The site to be covered on this HTH hxlR-type domain-containing protein from Pseudomonadota mixes oily helical side chains with acidic and basic groups on neighbouring loops and strands. An antibody Fv has to bury the former while giving the latter polar partners to replace the water they lose.

Target sequence: MDLTTSNDRIRHVFGECRRVAPVLARVGDKWSVLVIMALIDGPCRFNALKRRIDGISQQMLTRVLKLLERDGMVTRTTYPTNPPQVEYALTELGLSLSEPVMALGSWVRGNIDRIEDARERYDGRVGAGPA

Starting Fv: VH: QVQLVQSGAEVKKPGSSVKVSCKASGYTHGYYFDNWVRQAPGQGLEWMGRVFLFLNTTDYAEKFKKRVTITADKSTSTAYMELSSLRSEDTAVYYCARHLWMQKQFEYWGQGTLVTVSS VL: EIVLTQSPDFQSVTPKEKVTITCSANSAEAYIYWYQQKPDQSPKLWVHGASNQSSGVPSRFSGSGSGTDFTLTINSLEAEDAATYYCHHLEGSVSTFGGGTKVEIK

The predicted pose of the binder on its target:
């Protein structure tokens, strides 16, 4: 591939956008990220997972778990108890995704004061209104 | 076959620190949480905390949170547990134990390290 | 915080008799694992909660239970079964052990 032109570099970087975009959308989804983060501690039952993720509804958690399972990021295990107990865990692929997710979280933590300062400055300008 | 080999017994004075090592050897398929569990003479098992080397994350039992530091070295496949401000009630055998990231049972245990705290 | 309560603390049992050890959790979300520990040895994974024993564990050992209550049973006690048995639960990132049950041959 010839990367000497601007169009070629753009096409090279984003050449598989239709294939990767759904996965990138998963990484950008707040609830999916929080589910992945909650599961780095190991296998977890639905209700325990719901309690650990503040504000998530049962419907949303169900949807996210199904989407992550469909993408091969999460798996289910059924234990032979009465009633049967179901736990969710990261697959090896899902565990590998947690690494870049944690790095993004680290960047946010390292810059949160700067971001909040910028937000305050913006809100001050917007609130002042035109004269 | 996985083996967990711990460092040797130690005798410490009150107020000092101890650092126990746990080296994994043999075939290690998958990713493991390395746990530390202690047992005072004649007493039960007490979980202290764990480290997940793959993500470099740690979790501590509340009782030990302010005195224990658990670390790991990827290049040597070795986990470490350091307990500070030792007291006589910290006299115990200290075990390392592992579970796979997708599981909860402690399948592999080290041989234990006796730490004796006496003046 | 999960608490595991084992009972009894100690049993002295005639050979060939049945041994029953209980482990009760303060949460219905518990699933436990049983460990055997002989004097001066490391614990060994022995029985999964409500299922059969780990590889190499005699068939006389069985686990049962669900919800908050789990039982380890030794159907016919042998001399080599004299040990201390612990139940264990991992919830989230926190592990908890029961207080242990020491089993001796009478």
């Amino acid at each position: 591939m010839d990367l000497t032109t601007s169009n070629d570099r753009i096409r090279h970087v984003f050449g598989e956008c239709r294939r990767v975009a759904p996965v990138l959308a998963r990484v950008g989804d707040k609830w999916s990220v929080l589910v992945i983060m909650a599961l780095i501690d190991g296998p977890c039952r639905f209700n325990a997972l719901k309690r650990r993720i503040d504000g998530i509804s049962q419907q949303m958690l169900t949807r996210v778990l199904k989407l992550l399972e469909r993408d091969g990021m999460v798996t289910r295990t059924t234990y032979p108890t009465n009633p049967p107990q179901v736990e969710y865990a990261l697959t090896e692929l899902g565990l590998s995704l947690s690494e870049p997710v944690m790095a993004l979280g680290s960047w946010v933590r390292g810059n949160i004061d700067r971001i909040e300062d910028a937000r305050e400055r913006y809100d001050g300008r917007v609130g002042a209104g035109p004269a | 076959q996985v083996q967990l080999v711990q460092s040797g017994a130690e005798v410490k004075k009150p107020g000092s620190s101890v650092k126990v090592s746990c080296k994994a050897s043999g075939y290690t398929h998958g990713y493991y949480f390395d746990n530390w569990v202690r047992q005072a003479p004649g007493q039960g098992l007490e979980w202290m905390g764990r480290v997940f080397l793959f993500l470099n994350t740690t979790d501590y039992a509340e009782k030990f949170k302010k005195r224990v530091t658990i670390t790991a070295d990827k290049s040597t496949s070795t986990a470490y547990m350091e307990l500070s401000s030792l007291r006589s009630e910290d006299t115990a055998v200290y075990y390392c134990a592992r579970h796979l990231w997708m599981q909860k049972q402690f399948e592999y245990w080290g041989q234990g390290t006796l730490v004796t705290v006496s003046s | 915080e999960i608490v595991l309560t084992q009972s009894p603390d100690f049993q002295s049992v005639t050979p060939k008799e049945k041994v029953t050890i209980t482990c009760s959790a303060n949460s219905a979300e518990a699933y436990i694992y049983w460990y055997q520990q002989k004097p001066d040895q490391s614990p060994k994974l022995w029985v999964h909660g409500a299922s059969n024993q780990s590889s190499g564990v005699p068939s006389r050992f069985s686990g049962s239970g669900s919800g908050t209550d789990f039982t380890l049973t030794i159907n016919s006690l042998e001399a080599e079964d004299a040990a201390t048995y612990y139940c264990h639960h991992l919830e989230g990132s926190v592990s908890t052990f029961g207080g242990g049950t020491k089993v001796e041959i009478k």

Heavy- and light-chain residues carry the prefixes H: and L:, with each chain numbered sequentially; unprefixed residues belong to the target. All structures and outcomes here are computed predictions, untested by experiment.

At the start, heavy-chain aromatics gather around the helical L95, H:R50 pairs with the loop residue D41, and CDR-L1 runs alongside R45. Each step makes substitutions in the running best, initially this starting design, and is compared with it.

Problem: Would you keep the H:Y31M + L:G92K + L:S93Y variant or drop it?

Solution: Drop it; predicted binding suffers greatly. H:Y31 in CDR-H1 lies against E92 and L95, while L:G92 and L:S93 in CDR-L3 sit by D41. The variant has no reliable docked structure. Losing a flat ring could weaken the helix contact, and two bulky newcomers could crowd D41.

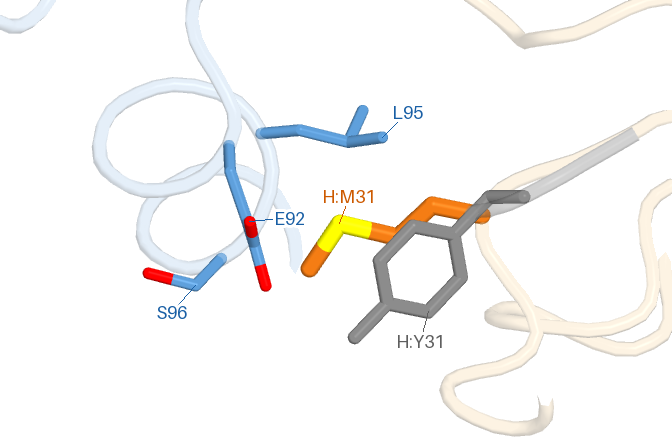
H:Y31M near E92, L95 and S96, with the old side chain gray, the new one orange and target residues blue. Here and below, any dashes link polar atoms that lie close in one sampled model; the text follows the consensus of the predictions, so the two can differ.

Problem: Claim: the L:E29W + L:Y33M variant and the running best bind about equally. True or false?

Solution: False; the variant is predicted to bind far worse, and its placement is uncertain. In CDR-L1, L:E29 hydrogen-bonds to R45 through its backbone and forms a salt bridge with R51, whereas L:Y33 only grazes Y79. Removing an acid from between two arginines is the more plausible culprit.

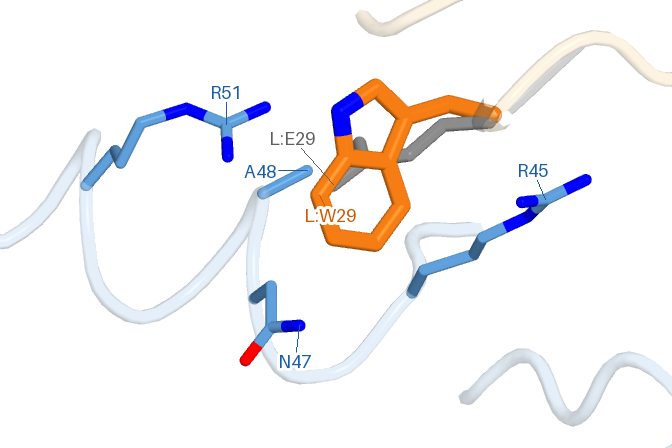
L:E29W, overlaid on the earlier pose, near R45 and R51.

Problem: What is the likely effect of H:R50K + L:Y31R + L:S93D?

Solution: A large predicted loss in binding, with no dependable pose. H:R50 in CDR-H2 engages both the charge and the backbone of D41, which lysine may not manage. The light-chain substitutions replace a ring resting on Y79 and T81 with a positive charge near R45, and put an acid beside D41. Both could cause repulsion.

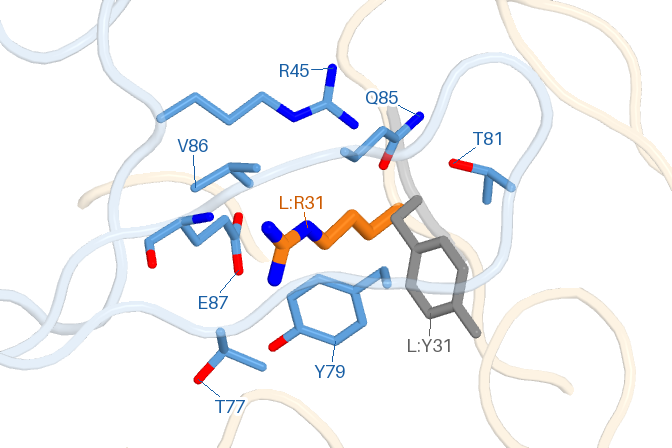
L:Y31R, overlaid on the earlier pose, near R45, Y79 and T81.

Problem: Does H:Q103H + L:S93T leave affinity intact?

Solution: Predicted affinity actually increases, and this variant becomes the running best. H:H103 in CDR-H3 only brushes P43, as the glutamine does. L:T93 stays against D41, and L:Y31 picks up a contact with E87. Threonine's extra methyl may improve the fit, but these small differences do not clearly explain the gain.

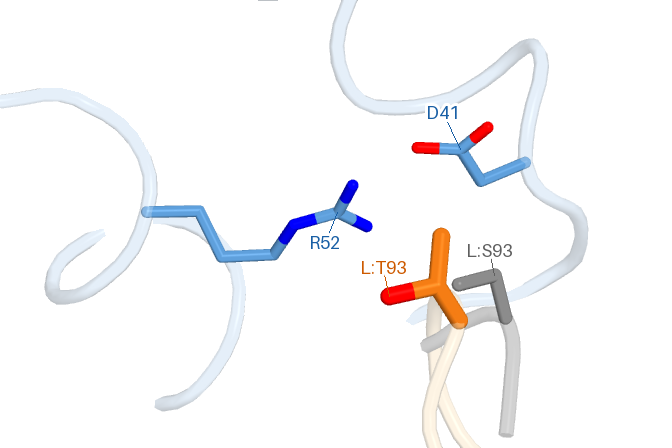
L:S93T beside D41 and R52.

Problem: Might the H:R50P + H:F52I + H:D59L variant be expected to bind more poorly?

Solution: Yes, much poorer binding is expected, and the complex cannot be modelled with confidence. All three positions lie in CDR-H2. Replacing H:D59 removes a like charge near D41, but proline cannot donate the hydrogen bond H:R50 makes to D41's backbone and may distort the fold. Isoleucine also gives up the ring H:F52 sets against L95.

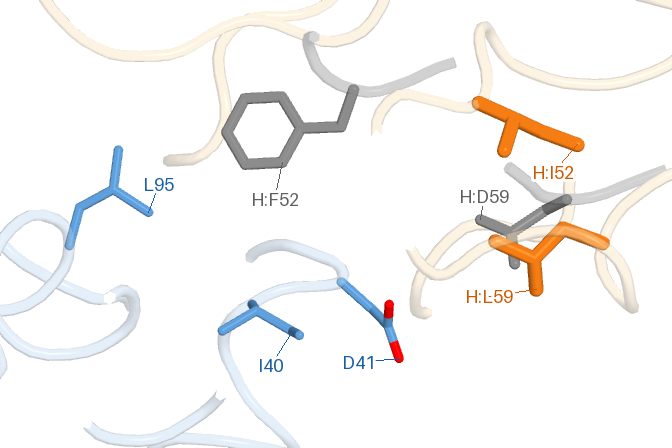
H:F52I + H:D59L, overlaid on the earlier pose, near I40, D41 and L95.

Problem: Is the H:F52Y + L:E29S variant a stronger binder than the running best, or a weaker one?

Solution: A much weaker one by prediction, with no settled binding mode. Serine cannot reproduce the salt bridge from L:E29 to R51, and tyrosine brings a hydroxyl to the nonpolar contact between H:F52 and L95. As in the second step, loss of the acid is a suspect, though not a proven one.

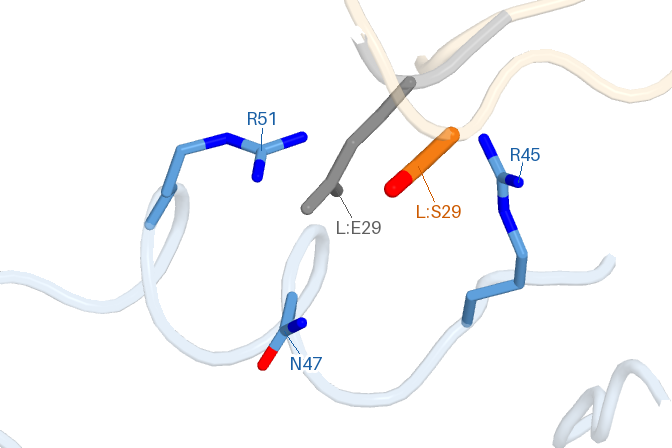
L:E29S, overlaid on the earlier pose, near R45, N47 and R51.

Problem: Would you keep or drop H:M102R + L:Y31L?

Solution: Keep it as the new running best; modelled binding improves. L:Y31 rests on R45, Q85 and E87 in the preceding design, and leucine trades the R45 contact for Y79. A compact hydrophobe may sit better on these strands. H:R102 in CDR-H3, like the methionine, merely skims P43, A89 and L90, so its contribution is unclear.

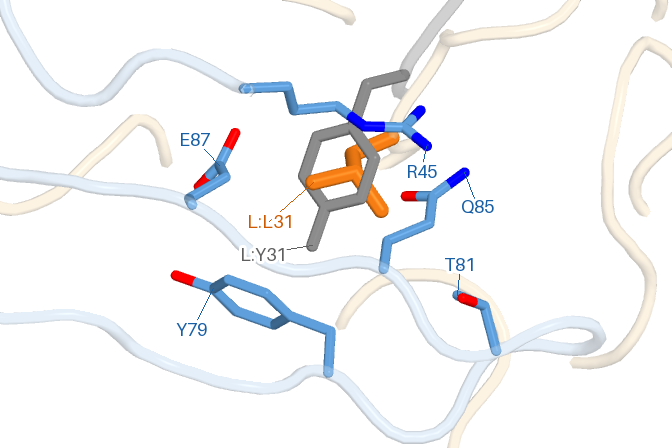
L:Y31L among R45, Y79, Q85 and E87.

Problem: Claim: H:R50K + L:G92H binds about as well as the running best. True or false?

Solution: False; it is predicted to bind worse. Where glycine hardly reaches D41, L:H92 hydrogen-bonds to R52 and to the backbone of A38, G42 and P43, and presses on D41, C44 and R52. H:K50, however, loses the arginine's hydrogen bond to D41's backbone. That loss, or strain from fitting in the histidine, may outweigh the added contacts.

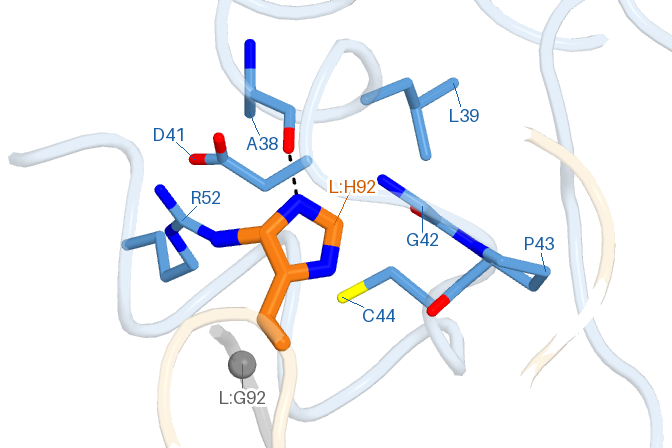
L:G92H among A38, D41, G42, P43, C44 and R52.

Problem: What is the likely effect of H:T57L + L:S51T?

Solution: Likely no real change in predicted binding, so the running best stays. H:L57 in CDR-H2 adds a glancing contact with I40 to the threonine's faint one with M102. Position L:51 in CDR-L2 just reaches P80 with either residue. Both seem too peripheral for the added carbon to matter.

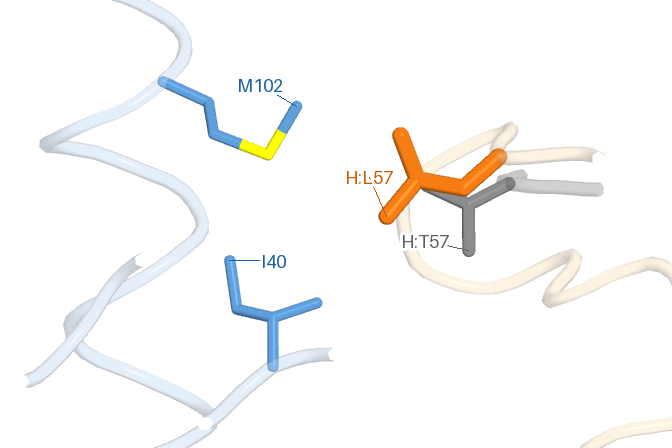
H:T57L near I40 and M102.

Problem: Does H:F54V + H:W101L + L:L31Y preserve affinity?

Solution: No, computed affinity drops sharply and no trustworthy pose emerges. H:F54 in CDR-H2 covers L95 and E99, while H:W101 in CDR-H3 covers T91, E92 and L95 and hydrogen-bonds to L90's backbone. Shrinking both probably leaves the helix poorly covered. The light-chain substitution restores a tyrosine that earlier designs accommodate, so it seems unlikely to explain so large a loss.

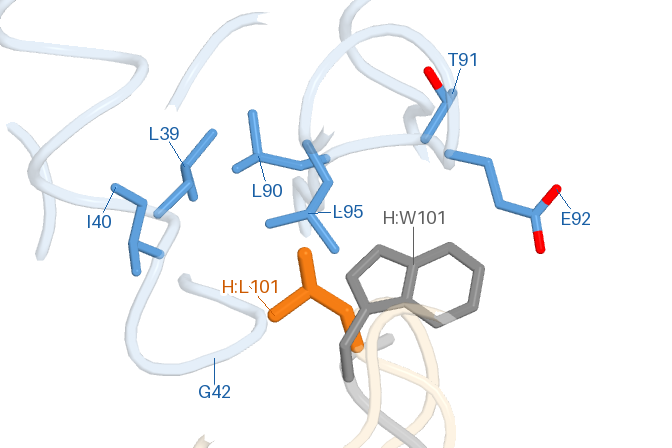
H:W101L near L90, T91, E92 and L95.

Problem: Might H:F54M + L:A50N be expected to bind more poorly?

Solution: Yes, poorer binding is predicted. H:M54 still meets L95 and E99, and L:N50 in CDR-L2 makes firmer contact with T81 than alanine does. H:F52 gains I40 and H:K104 bonds to P43's backbone, but L:L31 loses Q85. The contacts give no clear explanation; flexible methionine may cover the helix less well than a ring.

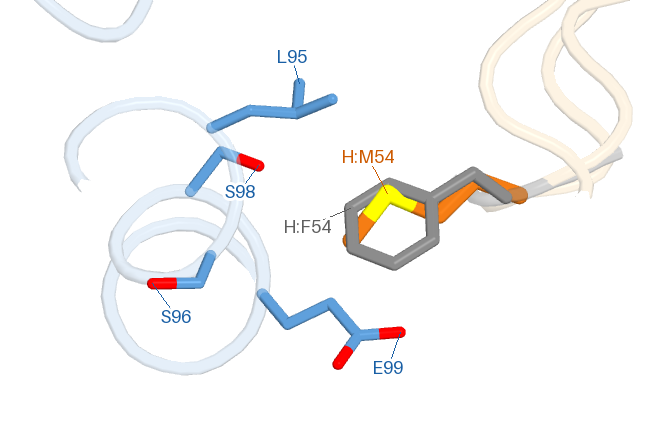
H:F54M beside L95 and E99.

Problem: Which better describes H:R50Y + L:T93Y: stronger than the running best, or weaker?

Solution: Far weaker in the prediction, with no credible docking arrangement. H:R50 hydrogen-bonds to D41's backbone and L:T93 nestles against the same residue. Two tyrosines remove a positive charge and probably overfill the space around this aspartate.

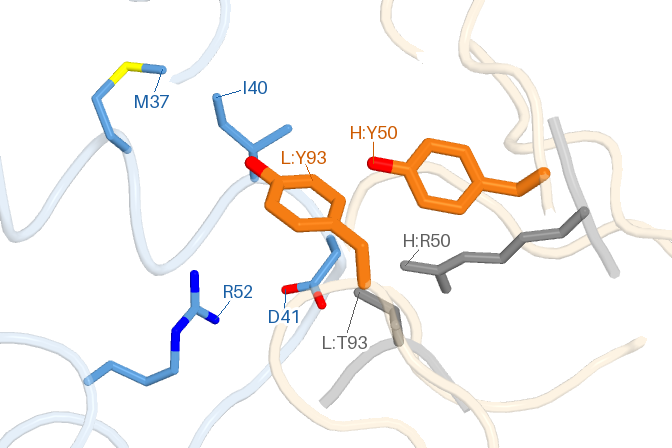
H:R50Y + L:T93Y, overlaid on the earlier pose, around I40, D41 and R52.

Problem: Would you keep or drop H:Y31E + L:E29D + L:V94L?

Solution: Drop it; computed binding suffers. H:E31 retains L95 but loses E92, which it may repel. L:D29 forms salt bridges with both R45 and R51, yet loses the backbone bond and packing to R45. Position L:94 in CDR-L3 makes no lasting contact either way. Elsewhere, H:R50 swaps its bond to D41's backbone for a salt bridge, H:F52 gains I40, H:K104 gains P43's backbone and L:L31 loses Q85. Extra ion pairs evidently guarantee nothing.

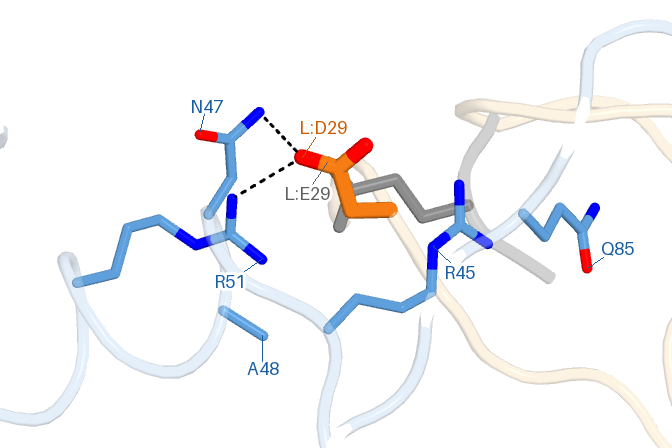
L:E29D near R45 and R51.

Problem: Claim: H:F54Y + H:H99R + L:N52L and the running best bind about equally. True or false?

Solution: False; the variant is predicted to bind better and becomes the running best. H:Y54 keeps the ring on L95 and E99 and adds a hydrogen bond to E99. Unlike the histidine, H:R99 in CDR-H3 reaches the target, bonding to D41's backbone while H:R50 switches to a salt bridge with D41. H:D59 no longer sits close to that acid, and framework L:G65 gains a backbone bond with N82. L:L52 in CDR-L2 makes no steady contact, so the heavy-chain pair probably accounts for the gain.

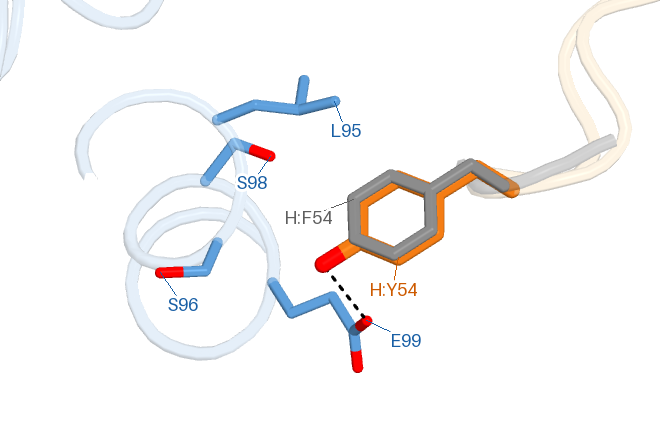
H:F54Y beside L95 and E99.

Problem: What is the likely effect of H:L55I + H:W101F + H:R102N?

Solution: A predicted gain in binding, and the variant is carried forward. H:I55 in CDR-H2 keeps leucine's contacts with I40 and M102. H:F101 covers L90, T91, E92 and L95 but cannot make tryptophan's hydrogen bond to L90's backbone; H:N102 now supplies one, where arginine only skims the surface. The neighbours appear to divide packing and hydrogen bonding between them.

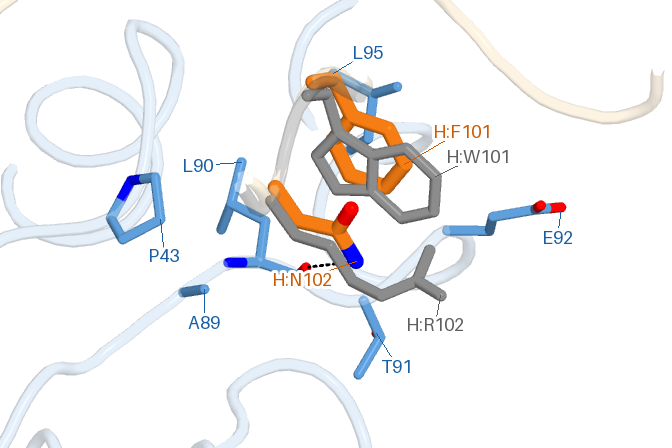
H:W101F + H:R102N along L90, T91, E92 and L95.

Problem: Does H:Y54G + H:I55V leave affinity intact?

Solution: No, predicted affinity drops. Glycine gives up the tyrosine's packing on L95 and E99 and its hydrogen bond, while valine holds M102 but loses I40. H:Y31 also loses E92, and H:N102 its bond to L90, suggesting that trimming CDR-H2 loosens the adjacent loops.

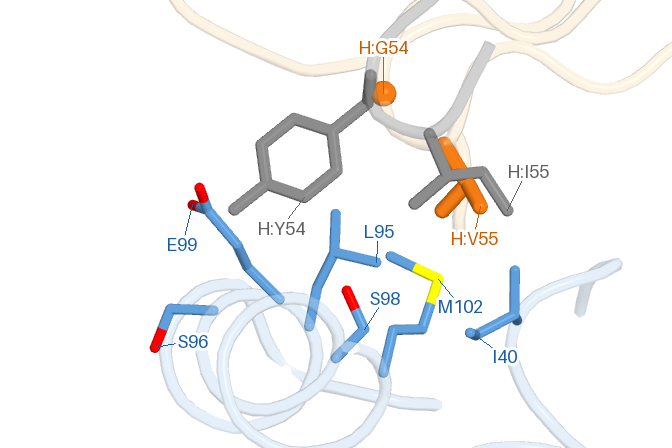
H:Y54G + H:I55V near I40, L95, E99 and M102.

The best design overall comes from the fifteenth step. Relative to the start it carries H:F54Y + H:L55I + H:H99R + H:W101F + H:M102N + H:Q103H + L:Y31L + L:N52L + L:S93T, and it is predicted to bind far better, with a confidently modelled interface.

Final Fv: VH: QVQLVQSGAEVKKPGSSVKVSCKASGYTHGYYFDNWVRQAPGQGLEWMGRVFLYINTTDYAEKFKKRVTITADKSTSTAYMELSSLRSEDTAVYYCARRLFNHKQFEYWGQGTLVTVSS VL: EIVLTQSPDFQSVTPKEKVTITCSANSAEALIYWYQQKPDQSPKLWVHGASLQSSGVPSRFSGSGSGTDFTLTINSLEAEDAATYYCHHLEGTVSTFGGGTKVEIK

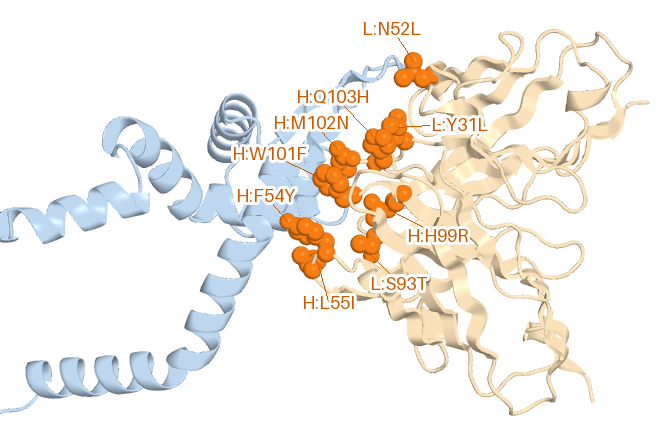
The whole final complex, with the target pale blue, the binder pale orange and side chains that differ from the start as orange spheres.

Because substitutions come in groups, preferences at single positions remain inferences. The predictions favor aromatic rings around L95 at H:31, H:52, H:54 and H:101, with tyrosine at H:54 also bonding to E99. They favor leucine or isoleucine at H:55 against I40 and M102, and a hydrogen-bond donor for L90's backbone, such as H:N102. Around D41 they favor arginines at H:50 and H:99, glycine at L:92 and a small neutral residue such as threonine at L:93. Nearby, the favored designs keep glutamate at L:29 for the R45 and R51 patch, leucine at L:31 on Y79 and Q85, H:K104 paired with E87, and light-chain framework bonds to N82.

The predictions disfavor variants that replace H:R50 or L:E29, crowd D41 from CDR-L3, add acids beside D41 or E92, or strip the rings from around L95.